# Mutating a nanobody against an HPt domain

The target was an HPt domain-containing protein from a Marinilabiliales bacterium.

Target sequence: MDRQTKIVDLTYLKSMSEGNDELIKEMIDIFKKQIPEFLTEMNSFYEQGKFESLGALAHKAKSSVYIMGMSDLAAKLKDFELLAKKGEKQETYPNYIKEFEKSCAAAIDELDQLFS

Starting nanobody: QVQLQESGGGLVQAGGSLRLSCAASGNISEGDPHGWYRQAPGKEREFVAGIFLDATLYADSVKGRFTISRDNAKNTVYLQMNSLKPEDTAVYYCAALSVDTDTIYWGQGTQVTVSS

This is the structural model for those sequences.
Amino acid sequence: MDRQTKIVDLTYLKSMSEGNDELIKEMIDIFKKQIPEFLTEMNSFYEQGKFESLGALAHKAKSSVYIMGMSDLAAKLKDFELLAKKGEKQETYPNYIKEFEKSCAAAIDELDQLFS
Amino acid sequence: QVQLQESGGGLVQAGGSLRLSCAASGNISEGDPHGWYRQAPGKEREFVAGIFLDATLYADSVKGRFTISRDNAKNTVYLQMNSLKPEDTAVYYCAALSVDTDTIYWGQGTQVTVSS
């Protein structure tokens, strides 16, 4: 009951799936597959200086982690999205990407424990 | 405020096809999750199909027959229903999760009736 280190909250997944565990597992598998793709593309857009595209990608990542109940990370991705779409504070972008990577890795570990 | 408006329901013979539309008005962000649900008389509402960023999900009962798609320019989600069976008879509801407002919005439903 009391989980002090809970990273994900499955409330939205349960609502969308109406409690169907197989659909929940499919949605989790989609999330797990998306994270490496997001990271690869974020780094690529950053290296190419395609900051408007980077911001659009941050928006997609925000929606994905929000559905997993990661509201703090979603708020950081919202900030990243807005900065990148304006091309502002570009020196901070690697930290946003690194925080996204670290938080998602921790979330995936938690999900693996719940559904292993 | 977000409003979802379903259309495209009707009466169709078994083996036929219908295309449902769900047009969103208001502040639904591109990439917010969408889903189709259905409720037959005397039954609980069940998940039919969903779109989760770039991925699609289907209930087992409709896999291979139904296809969900999204037109971002029209802010509209579609459900193509092929090879319809009398068991598909239900009121079909569109739903969307607005990440920005932390709210699930529902349409009013569209009737699909499949006669044998």

Residues are numbered sequentially along each chain, not by an antibody scheme. All structures and outcomes here are computed predictions, and none was measured.

The site was mostly helical. In the starting model, the binder's CDR2 lay against target M27, I30, Q34, K60, S64 and I67, while CDR3 met Y12, K62, S63 and Y66. Binder P33 in CDR1 touched target M16 and I67, and framework residues Y37, R45 and F47 gathered around target E18. Each candidate was made from the current lead, initially the starting nanobody, and compared with it.

## L53->V

With L53->V in CDR2, the modelled interface improved. Leucine had rested against target Q34 and S64; valine met F38 and K60 instead. The shorter side chain may have fitted better beside the aromatic ring and the lysine's hydrocarbon stem. This candidate became the current lead.

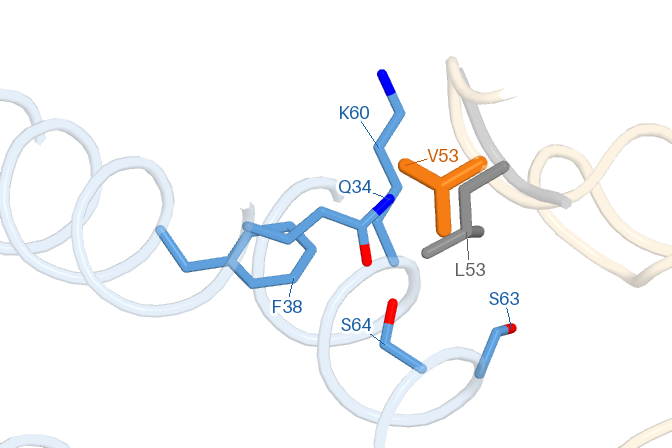
L53->V near target Q34, F38, K60 and S64, with the old side chain gray, the new one orange and target residues blue. Throughout, dashed lines are the polar contacts of just the one model drawn; the discussion ignores those that don't recur across predictions.

## I104->M

I104->M in CDR3 was predicted to be harmless. Isoleucine had no consistent target contact, and methionine only grazed target M16, apparently too lightly to matter. Binder D60 also came near the like-charged target E26. The mutation was not kept.

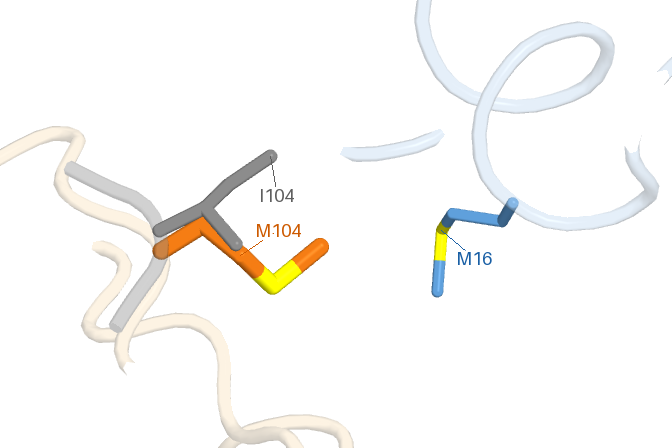
I104->M beside target M16.

## E30->I + P33->L + L57->K + D102->L

The modelled interface deteriorated sharply with E30->I + P33->L + L57->K + D102->L. In CDR1, binder position 30 lost a backbone hydrogen bond to target H59 and a salt bridge to K60, while L33 packed against I67. In CDR2, K57 formed a salt bridge with target E26 but gave up L23 and M27. In CDR3, L102 touched target Y12 and Y66 without aspartate's hydrogen bond to Y66.

The framework's hold on target E18 also loosened. Lost polar bonds may have outweighed the gains, but no single mutation could be blamed. All were discarded.

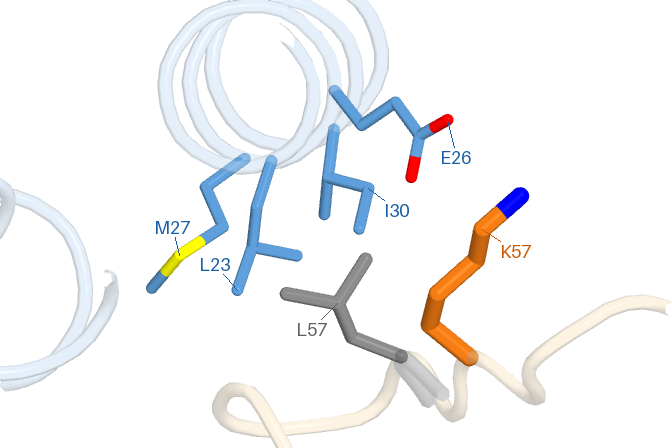
L57->K among target L23, E26, M27 and I30.

## P33->F + V53->I + L97->G + D100->Y

P33->F + V53->I + L97->G + D100->Y was predicted to be harmful. Binder F33 reached target M16 and M27, and I53 traded F38 and K60 for Q34, S64 and I67. In CDR3, G97 made a backbone hydrogen bond to target Y12 but had no side chain to pack against Y12 and Y66. Binder Y100 lay on Y66, forfeiting salt bridges to K62 and K78. The whole nanobody shifted, further obscuring individual effects, and the current lead stayed.

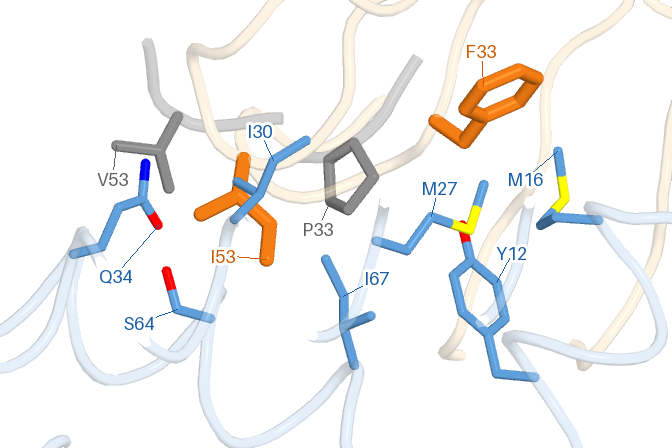
V53->I and P33->F with target M16, M27, Q34, S64 and I67.

## D32->T

D32->T in CDR1 made the modelled interface deteriorate and was dropped. Aspartate had only brushed target H59 and S63, and threonine made no lasting contact. So small a change hardly explained the result, though aspartate's charge may have suited this lysine-rich region.

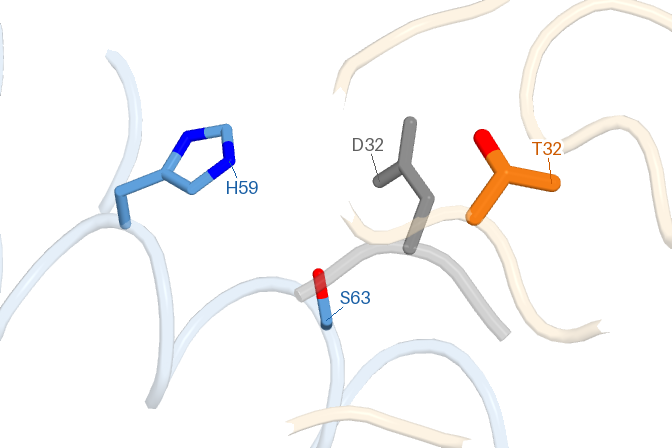
D32->T near target H59 and S63.

## D100->T

The CDR3 mutation D100->T was predicted to be harmful. Aspartate had formed salt bridges with target K62 and K78, whereas neutral threonine found no partner. Binder V99 also lost target S63, and other contacts fell away. The negative charge probably anchored the loop, and D100 was retained.

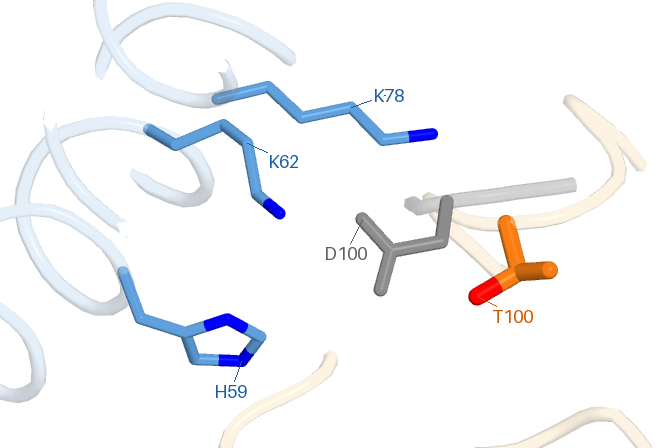
D100->T near target H59, K62 and K78.

## F52->I + L97->I

F52->I + L97->I improved the modelled interface. In CDR2, phenylalanine had packed against target M27 and I30; isoleucine met M27 and I67 and gained a backbone hydrogen bond to Q34. In CDR3, I97 kept target Y66 but lost Y12. A smaller hydrophobic residue at 52 may have let the backbone settle closer, although neither mutation was tried alone. Both entered the current lead.

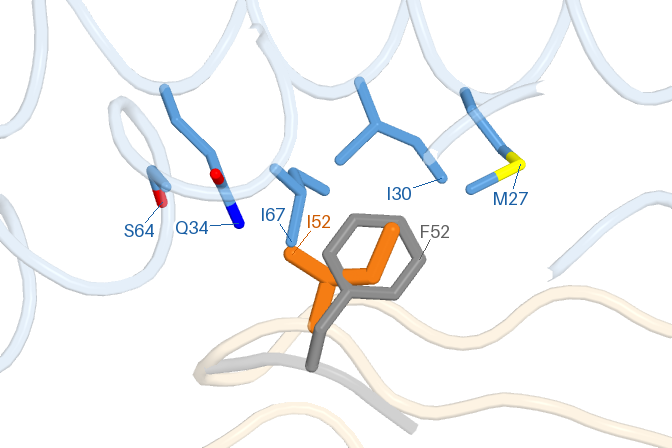
F52->I among target M27, I30, Q34 and I67.

## V99->T

V99->T in CDR3 left the modelled interface essentially unchanged. Threonine, similar in shape to valine, touched the same target residues, K62, S63 and Y66, and its hydroxyl made no new bond. The current lead kept valine.

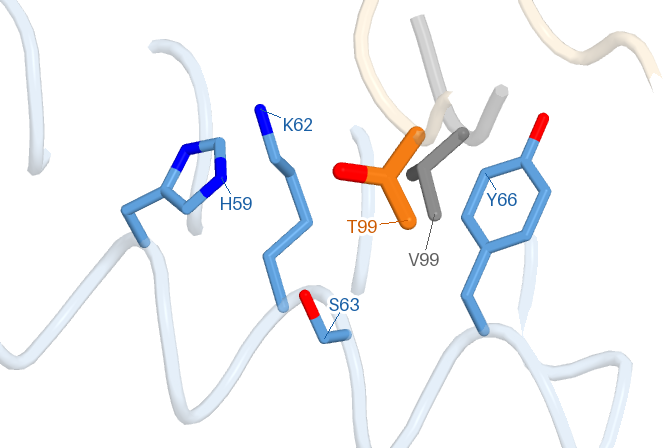
V99->T against target K62, S63 and Y66.

## S29->Y + D32->A

The CDR1 pair S29->Y + D32->A was predicted to be harmful. Serine had barely reached target H59, while tyrosine packed against H59 and S63. Alanine at 32 grazed S63 as aspartate had, and binder V99 lost that contact. The ring may have crowded CDR3, or removing D32 may again have been costly. Neither mutation was kept.

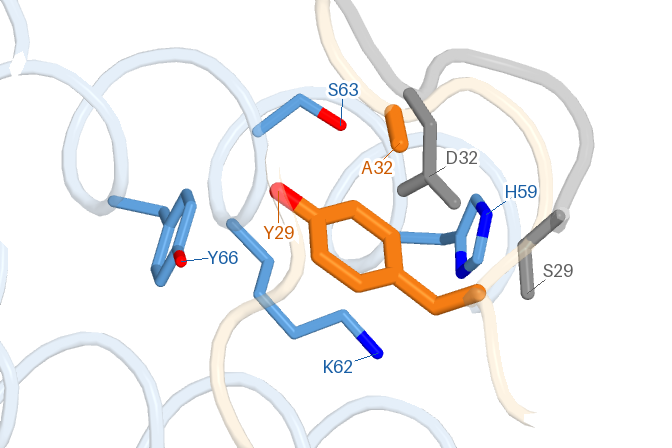
S29->Y and D32->A near target H59, K62, S63 and Y66.

## E30->D + P33->V + V99->T + D102->S

With E30->D + P33->V + V99->T + D102->S, the modelled interface improved. Binder D30 preserved the backbone hydrogen bond to target H59 and added a salt bridge to K62. Binder V33 kept target I67 and exchanged S63 for M16, a more natural hydrophobic partner, while the unchanged D32 gained a hydrogen bond to S63.

In CDR3, T99 now packed only against target Y66, and S102 kept a hydrogen bond to Y66 but lost the one to Y12. V99->T alone had made no difference, so the gain probably involved the other mutations or their combination. All four were carried forward.

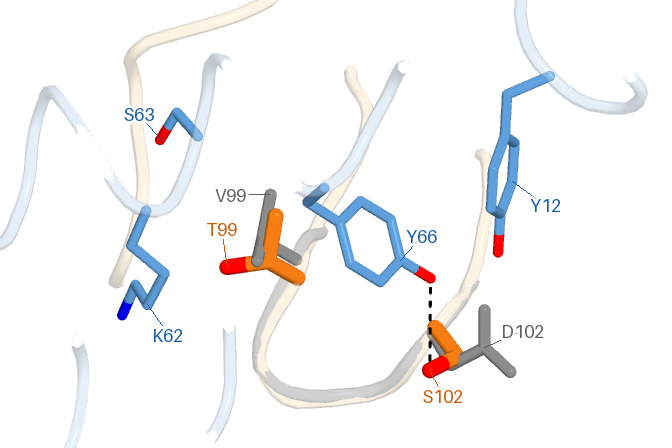
V99->T and D102->S with target Y12, K62, S63 and Y66.

## I97->F

I97->F in CDR3 was predicted to be helpful. Isoleucine had touched target M16 and Y66; phenylalanine packed against Y12 and M16, an aromatic and a sulfur-bearing side chain that both suit a ring. Binder S98 gained a backbone hydrogen bond to target Y12, and T99 gained hydrogen bonds to K62, suggesting that the loop was better seated. This candidate became the current lead.

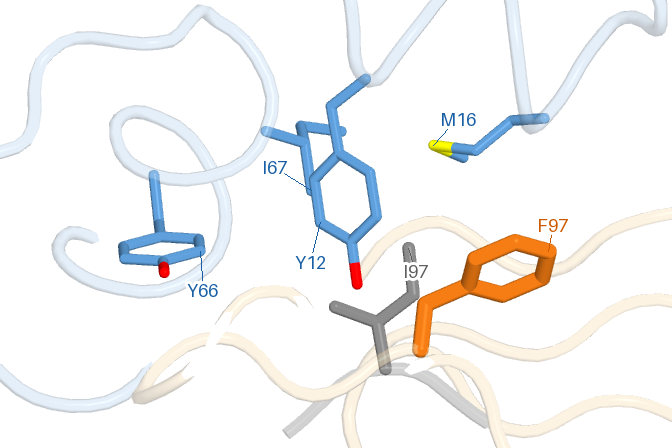
I97->F among target Y12, M16, Y66 and I67.

## L57->H

The CDR2 mutation L57->H was predicted to be harmless. Histidine covered target E26, M27 and I30 just as leucine had. Elsewhere, new contacts with target Y12 and S15 may have offset losses at M16 and E18. Leucine stayed.

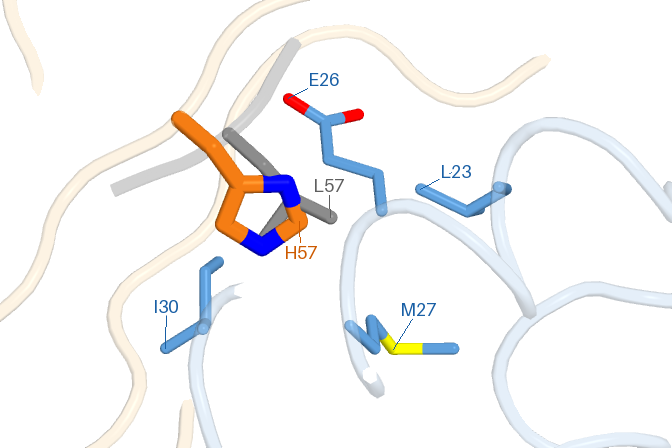
L57->H beside target L23, E26, M27 and I30.

## S102->V

The modelled interface deteriorated with S102->V in CDR3. Valine kept the backbone hydrogen bond to target Y66 and touched Y12, but could not make serine's side-chain bond to Y66. Binder T99 also lost its hydrogen bonds to target K62 and S63. A polar group at 102 seemed to support the surrounding loop, and serine was retained.

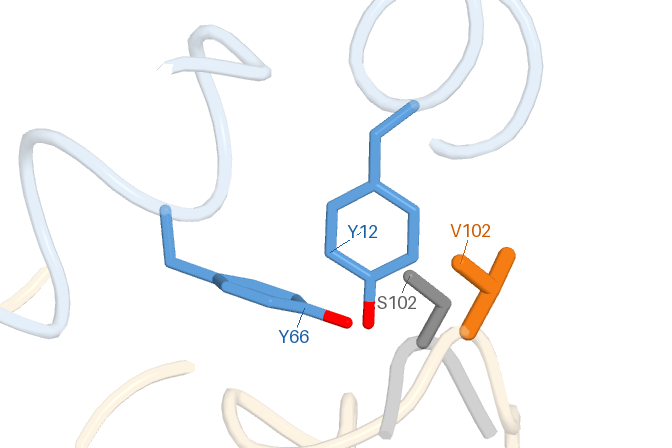
S102->V near target Y12 and Y66.

## S98->V

S98->V, also in CDR3, was predicted to be harmful. The backbone hydrogen bond to target Y12 gave way to a glancing contact. Binder T99 gained a backbone bond to target Y66 but lost its bonds to K62 and S63. Valine branches close to the backbone and may have distorted the loop. The candidate was set aside.

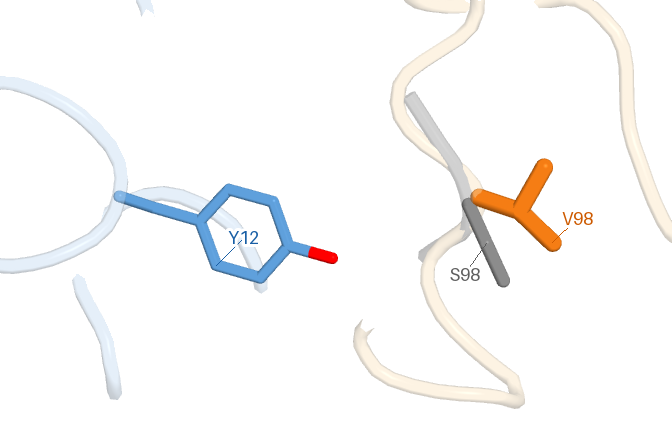
S98->V beside target Y12.

## S98->N

S98->N had no appreciable effect on the modelled interface. Asparagine preserved serine's backbone hydrogen bond to target Y12. Together with the valine result, this suggested that the position needed a residue compatible with that backbone geometry, rather than serine specifically. The current lead was unchanged.

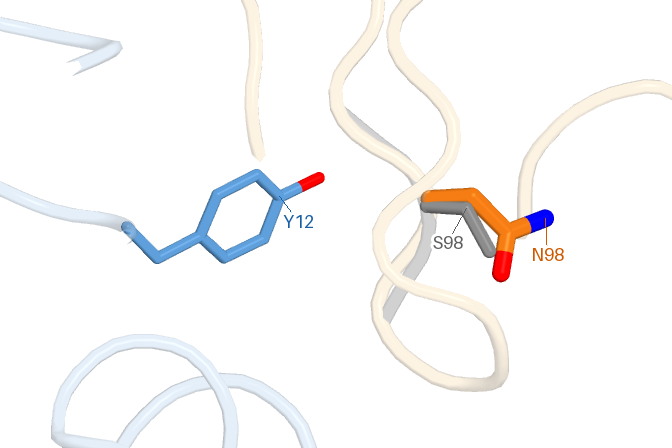
S98->N beside target Y12.

## I104->L

I104->L in CDR3 caused the modelled interface to deteriorate. Isoleucine by now packed against target Y12, whereas leucine only skimmed S15. Binder F97 moved from target M16 toward Y66 and I67, I52 also lost M16, and S98 lost its bond to Y12. Methionine had been tolerated before I104 touched Y12, so the position may have become sensitive as the interface changed. Isoleucine was kept.

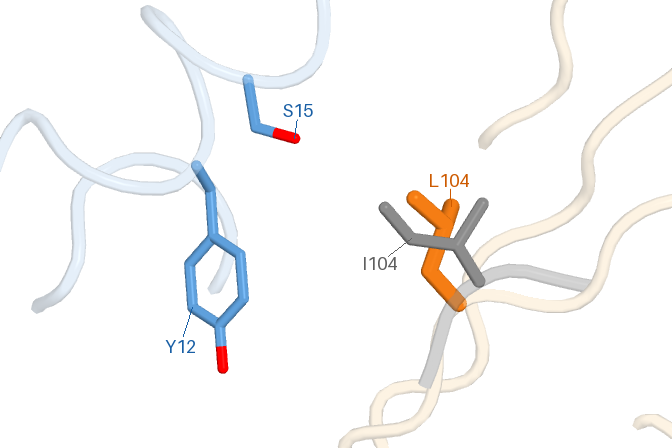
I104->L near target Y12 and S15.

## The final design

The best design was the lead established by I97->F, with a modelled interface far better than the starting one and predicted with confidence. Relative to the start, it carried E30->D + P33->V + F52->I + L53->V + L97->F + V99->T + D102->S.

Final sequence: QVQLQESGGGLVQAGGSLRLSCAASGNISDGDVHGWYRQAPGKEREFVAGIIVDATLYADSVKGRFTISRDNAKNTVYLQMNSLKPEDTAVYYCAAFSTDTSTIYWGQGTQVTVSS

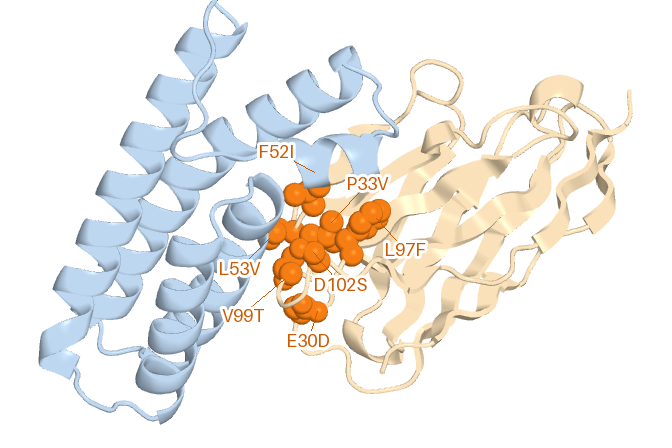
The final complex, with the target pale blue, the binder pale orange and side chains that differ from the start as orange spheres.

## What this target wants from a binder

The predictions favored hydrophobic cover over target Y12, M16, M27, I30 and I67. Binder F97 and I104 met Y12, while V33 and I52 joined F97 around M16. Single mutations supported an aromatic ring at 97 and a compact valine at 53; the choices at 33 and 52 came only from combinations. Position 57 accepted leucine or histidine.

Around this patch, the models favored charged and hydrogen-bonding partners: binder D100 for target K62, D32 for H59 and S63, T99 for K62 and S63, and S102 for Y66. Serine or asparagine at 98 preserved the backbone bond to Y12. Binder D54 paired with target K60, and framework Y37, R45 and F47 held E18, though these were never varied.

The changes to avoid, according to the predictions, were removing the acids at 32 or 100, placing valine at 98 or 102, and substituting leucine at 104. Added hydrophobic contact tended not to pay when it cost the loops their hydrogen bonds or salt bridges.